User: A methionine sits on a strand of my target, an LSM domain-containing protein from Chlamydomonas, and my 93-residue minibinder lies across it.

Target: MDSINAVKKLLYRHLKVTLTDGRTVYGDFLSVDVQGAIVIGNAHEEVLTSSGNVEKRNMGMVLVPKSFQKKVELQGTLEEKLRLAAAVS

Starting binder: SRPPAPTYRLVGLRPDRPEGTFYVIAVDADGRETPVGSGRYRLEDGRLTLRFRFSDGTSREVVLFVEDPREIAVKPFNRSLYRKPDPKLAPAR

Predicted starting complex, target first:
Amino acid sequence: MDSINAVKKLLYRHLKVTLTDGRTVYGDFLSVDVQGAIVIGNAHEEVLTSSGNVEKRNMGMVLVPKSFQKKVELQGTLEEKLRLAAAVS
Amino acid sequence: SRPPAPTYRLVGLRPDRPEGTFYVIAVDADGRETPVGSGRYRLEDGRLTLRFRFSDGTSREVVLFVEDPREIAVKPFNRSLYRKPDPKLAPAR
Repeated sequence: MDSINAVKKLLYRHLKVTLTDGRTVYGDFLSVDVQGAIVIGNAHEEVLTSSGNVEKRNMGMVLVPKSFQKKVELQGTLEEKLRLAAAVS
Repeated sequence: SRPPAPTYRLVGLRPDRPEGTFYVIAVDADGRETPVGSGRYRLEDGRLTLRFRFSDGTSREVVLFVEDPREIAVKPFNRSLYRKPDPKLAPAR
């Protein structure tokens, strides 16, 4: 399996990205660059306010630099995650 | 005082145009939007190329794969609010 086909298998996977400032970004995986920055489509942010409410912001297409990524999680079934991990290795 | 960690909205992409200009908007934890750069995009054969141009003169290129160009998020924005990028909020390198 070549690298292009491996990238295509990751496209449009739902991501949850936790930022270093505590925000969470949800959206579809579109790209990662050589610096580790992630481009996310149809994205929204969730922010927990001091009052305890969650504020949602529709963002469209978003770039998140690697240094701001605390954690990146694929949102999918266990079988799909295992298949994708095998295809990328 | 925590270091800023903005996310960067990419706006001005149009699925009906194979190339054009897009803008980079820093969004902080309070939701404040500040223009910090721009770039050129090109959509060709299911591939979207973004060439960023930041105020410090550096650039970056990102390639995306788009199965349907209409899946590119198109969000209206007020250009008068984004005409002059704020270099203080440019992305970290």

What does R60H do?

Advisor: However plausible they look, all structures and binding effects here are only predictions. Binder R60, on strand 5, forms a salt bridge with target D33. With histidine, the modelled interaction is about as strong. H60 only grazes D33, so the bridge seems dispensable. The starting binder remains the parent sequence, the best so far and the basis for each new design.

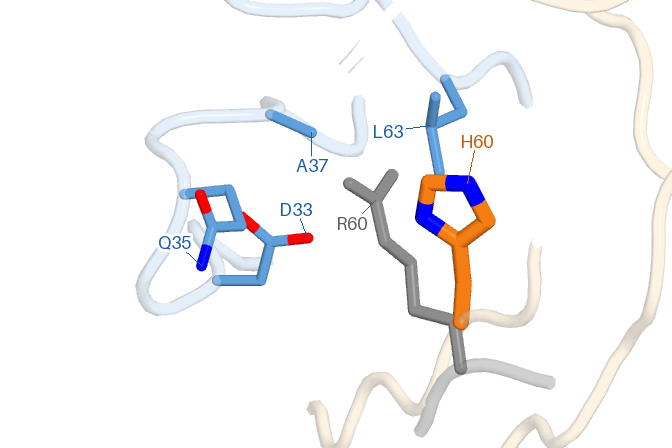
R60H near target D33 and L63, with the old side chain gray, the new one orange and target residues blue. Dashes in these pictures mark polar contacts in a single prediction; some don't hold up in repeat predictions, and the text doesn't count them.

User: What about L10Y?

Advisor: Binder L10, on strand 1, pairs its backbone with that methionine, target M61, and packs against its side chain. The mutation brings a large predicted loss. No reliable bound arrangement emerges, perhaps because tyrosine is too bulky to fit beside the paired strands.

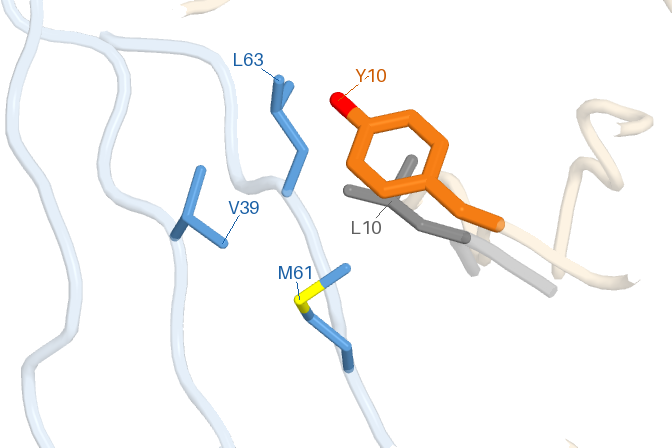
L10Y with target V39, M61 and L63.

User: And Y8Q/E71L?

Advisor: Binder Y8 pairs its backbone with target L63 and rests against L63, P65 and F68, while E71, in the binder's helix, hydrogen-bonds to target Y12. This pair is expected to hurt badly. The binder's placement becomes uncertain. Glutamine may cover that nonpolar patch poorly, but the two effects cannot be separated.

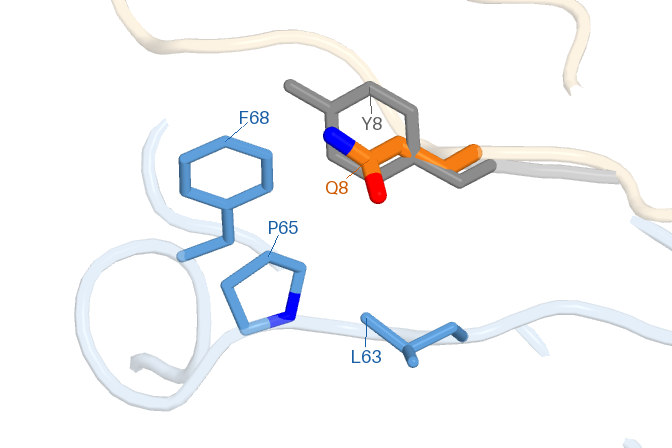
Y8Q with target L63, P65 and F68.

User: How does P76H fare?

Advisor: P76, in the binder's helix, has no consistent contact with the target. The modelled interaction gets stronger, and P76H enters the parent sequence. The histidine lies against target Y12, D28 and L30, and binder F77 now reaches target M61. Binder L64 leaves target V39, and binder E67 and E71 lose their hydrogen bonds to Y12. The added ring packing apparently outweighs those losses.

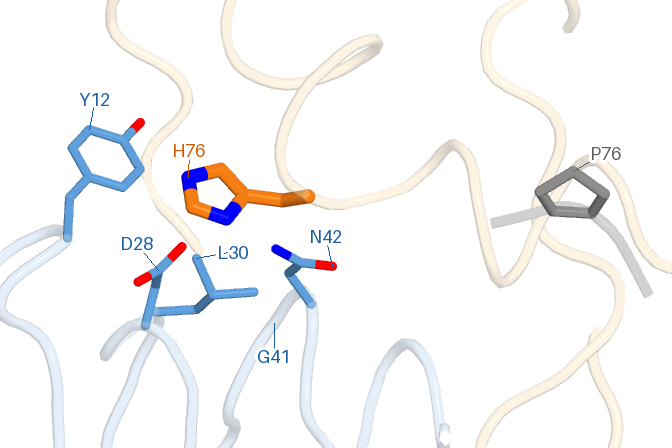
P76H with target Y12, D28 and L30, the old binder overlaid on the new pose.

User: What happens with I72L?

Advisor: In the parent sequence, the binder's helical I72 touches target Y12. The prediction is essentially unchanged, so isoleucine stays. L72 makes no lasting contact, while binder A29 now meets target R23. The contact from position 72 probably contributes little.

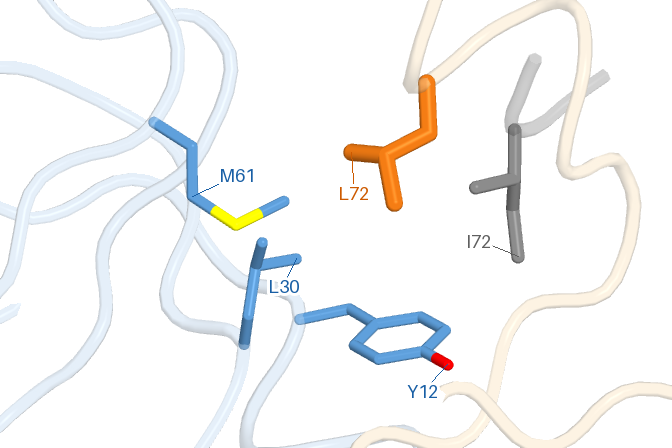
I72L with target Y12, L30 and M61.

User: What would R9E/L13I do?

Advisor: Binder R9, on strand 1, lies against target M59, and the binder's loop residue L13 just brushes target M61. The predicted loss is large, with no dependable model of the complex. Reversing the charge near target E45 could be unfavorable, though L13I may contribute too.

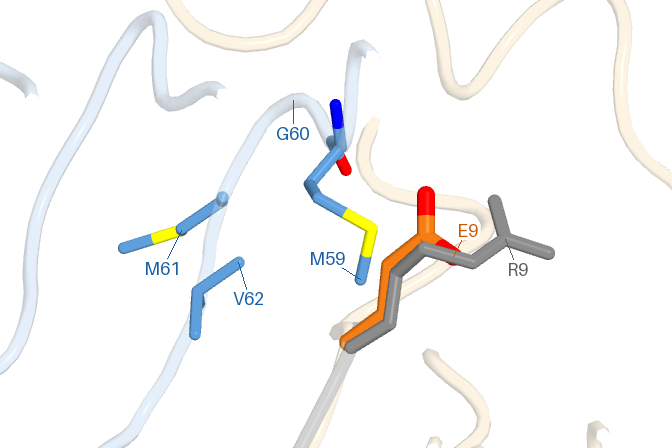
R9E with target M59, G60, M61 and V62.

User: And P6A/A29V?

Advisor: Both lie in binder loops. P6 rests on target F68, and the backbone of A29 hydrogen-bonds to target R57. Together the mutations are expected to help, and both are carried forward. V29 keeps that bond and adds packing against target D21 and R23. A6 only skims target R23, P65 and F68, and binder V62 loses contact with target D33. Valine's extra nonpolar surface is a plausible cause, but neither mutation is assessed alone.

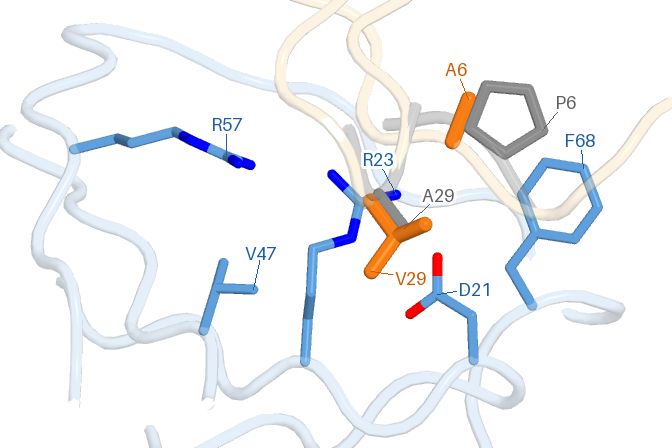
A29V and P6A with target D21, R23, R57 and F68.

User: How about V27I/R83Q?

Advisor: Binder V27, on strand 2, hydrogen-bonds through its backbone to target R23 and packs against target M59. Binder R83, in a loop, grazes target H14. The modelled interaction gets weaker. I27 keeps valine's contacts and Q83 makes none that persist, a difference too small to explain the result clearly.

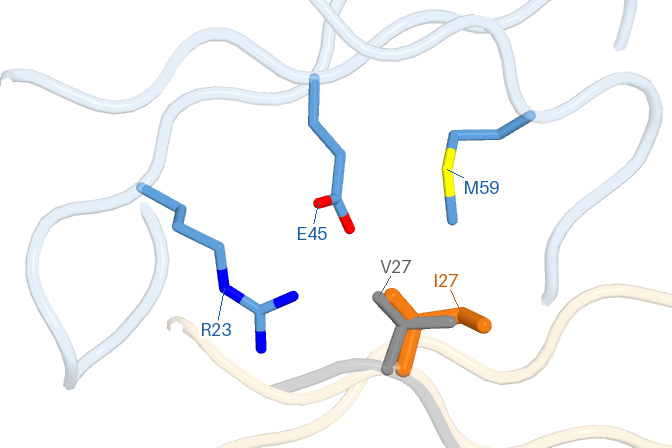
V27I with target R23, E45 and M59.

User: What does D28W/R60S do?

Advisor: The backbone of binder D28, on strand 2, hydrogen-bonds to target R23 and R57, and binder R60 has its bridge to target D33. This design is a predicted loss. The binder shifts, W28 keeps only the R23 bond, and S60 loses touch with the target. Since R60H is tolerated, suspicion falls on a bulky tryptophan replacing an acid near two arginines, though serine may also matter.

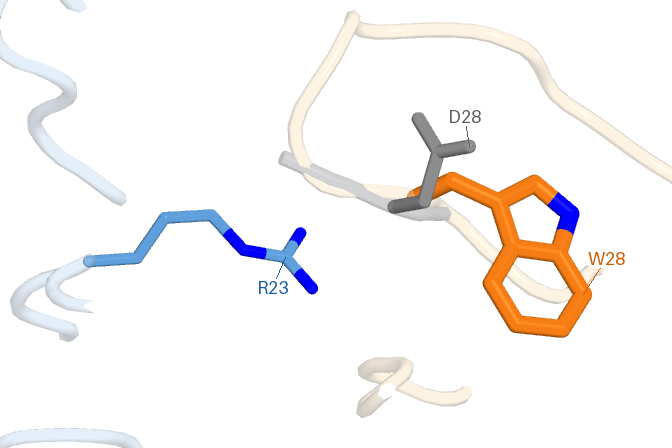
D28W with target R23.

User: And F52L/L81F?

Advisor: Binder F52, on strand 4, packs against target L63, while L81, in a binder loop, has no regular partner. Predicted binding holds about level, and the parent sequence stands. L52 only brushes target L63, F81 skims target M61, and binder D28 loses its bond to target R57. These contacts may be minor, or the changes may offset each other.

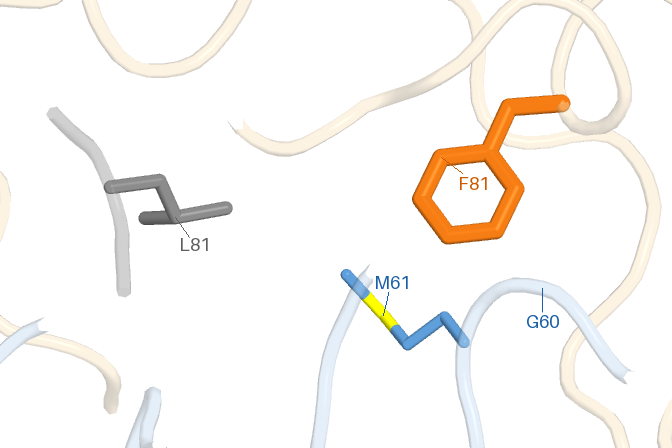
L81F with target G60 and M61, the old binder overlaid on the new pose.

User: What about L10T/L13G?

Advisor: Both binder leucines pack against target M61, and L10 also pairs with its backbone. The mutations are expected to hurt. T10 preserves the backbone pairing, but neither new residue packs on the methionine, and binder D28 loses its bond to target R57. Binder R60 gains contact with target L63, and binder R79 a hydrogen bond to target N42. These apparently cannot make up for uncovering M61.

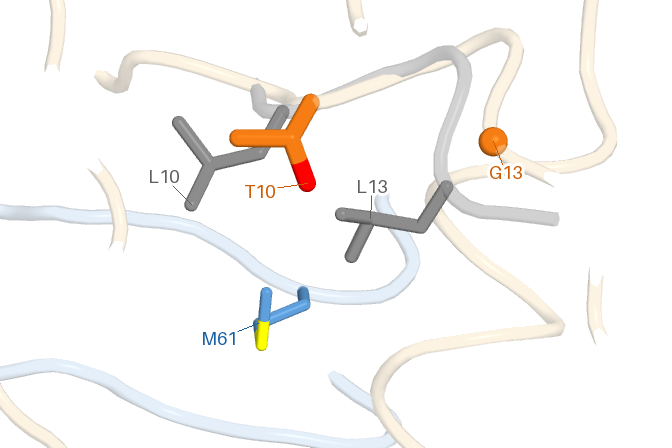
L10T and L13G with target M61.

User: How does R9H/D86E come out?

Advisor: Binder R9 lies along target M59 and hydrogen-bonds to its backbone. D86, in a binder loop, makes no stable contact. The modelled interaction gets much weaker. H9 still touches M59 and gains target V62 and a hydrogen bond to target E45, but loses the bond to the M59 backbone. Binder T7 also meets target V62, and E86 stays clear of the target. Arginine's reach and charge may matter, although both designs that replace it carry a second mutation.

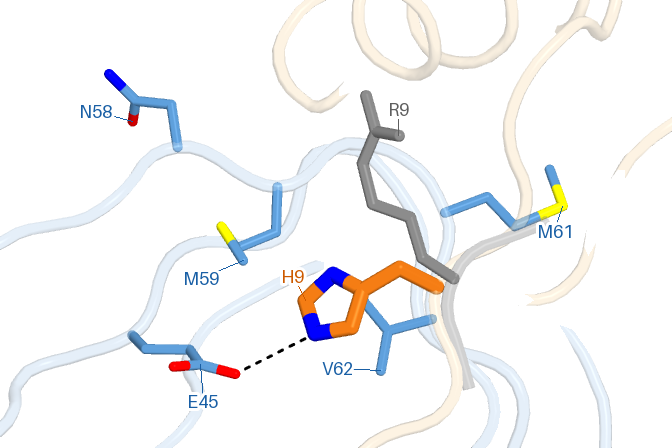
R9H with target E45, M59 and V62.

User: What happens with Y8F/L10I?

Advisor: Binder Y8 pairs with target L63 and packs against it and target P65, while binder L10 pairs with and covers target M61. There is no appreciable predicted change, and neither mutation is kept. F8 and I10 preserve all those contacts, suggesting that the hydroxyl is unnecessary at 8 and that a similarly sized aliphatic side chain serves at 10.

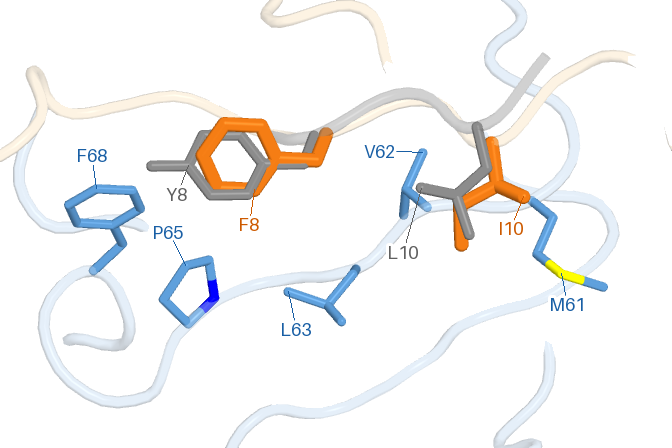
Y8F and L10I with target M61, L63 and P65.

User: And T7V/F65P?

Advisor: Binder T7, on strand 1, hydrogen-bonds to target E45, and binder F65, on strand 5, now has no sustained contact. The result is a predicted gain, and both mutations join the parent sequence. The valine trades the hydrogen bond for packing against target L19, M59 and V62. The proline settles against the target's helical I4, V7 and K8, plus nearby L11. Binder L13 leaves target M61, and binder D28 loses its bond to target R57. Both new residues cover largely nonpolar surface, so either or both could be responsible.

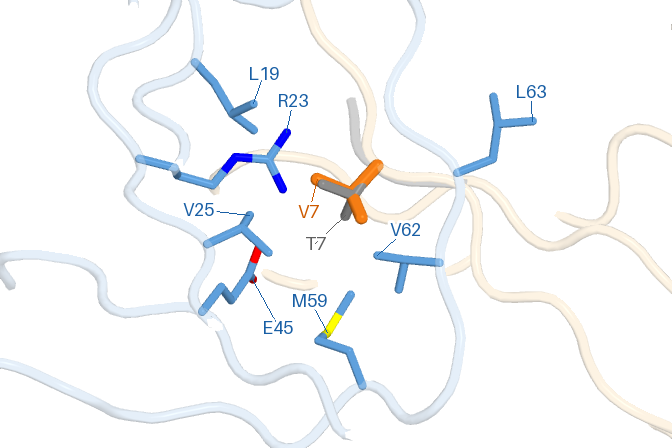
T7V with target L19, E45, M59 and V62.

User: What about A5P/I72L?

Advisor: Binder A5, in the opening loop, touches target F68, and binder I72 no longer has a consistent partner. The modelled interaction stays much the same, so the parent sequence does too. P5 keeps F68, adds target D21 and hydrogen-bonds through its backbone to target R23. L72 remains out of contact, while binder E71 meets target Y12. Why the added contacts bring no predicted benefit is unclear.

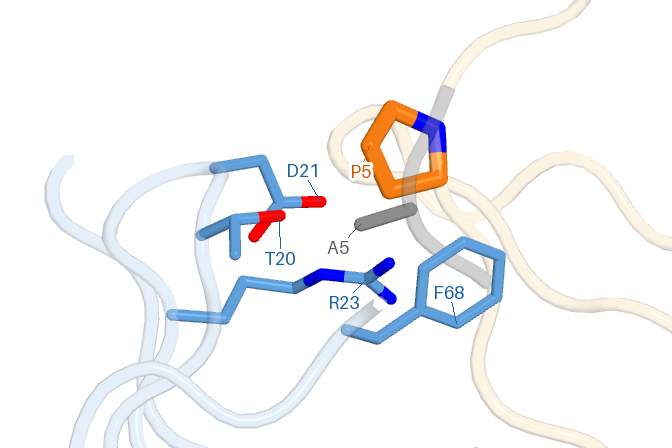
A5P with target D21, R23 and F68.

User: What does A6Y do?

Advisor: Binder A6 lightly touches target R23, P65 and F68. Tyrosine is expected to hurt greatly. Y6 finds no lasting contact, binder V7 loses target L19, and binder P65 loses target I4 and V7. Binder H76 and R79 gain target M61 and G60, respectively. The large ring may be hard to accommodate where proline and alanine fit, disturbing packing elsewhere.

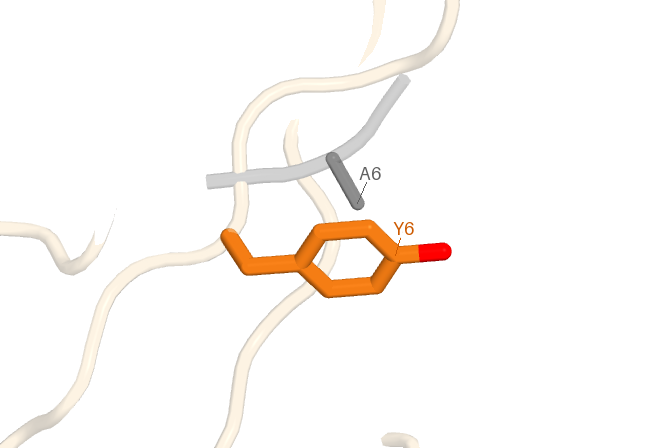
A6Y, with the old binder overlaid on the new pose and no target residue close enough to draw.

User: Which design is best overall?

Advisor: The one carrying P6A/T7V/A29V/F65P/P76H, with a confidently modelled interface and a large predicted gain over the start.

Final binder: SRPPAAVYRLVGLRPDRPEGTFYVIAVDVDGRETPVGSGRYRLEDGRLTLRFRFSDGTSREVVLPVEDPREIAVKHFNRSLYRKPDPKLAPAR

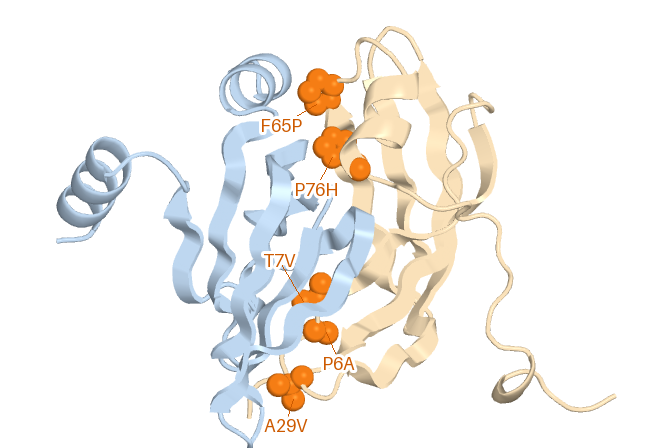
The final complex, with the target pale blue, the binder pale orange and side chains that differ from the start as orange spheres.

User: So what does this target want from a binder?

Advisor: The predictions favor a strand that pairs with target M61 and L63 and covers the neighboring nonpolar side chains. On the binder, that means valine at 7, tyrosine or phenylalanine at 8, arginine at 9 to reach the target's M59 backbone, and leucine or isoleucine at 10.

Around that strand, they favor histidine at binder 76 against target Y12, D28 and L30, proline at 65 against the target's helix, and valine at 29 beside target D21 and R23, with binder V27 and D28 retained. Only the histidine's predicted benefit is isolated, as the other adopted mutations come in pairs. Binder position 72 and the salt bridge from 60 appear less important.

The predictions argue against tyrosine at binder 6 or 10. More tentatively, they disfavor bulk at 28, replacing R9, and polar side chains at 8 or 10 that would leave the target's nonpolar strand uncovered.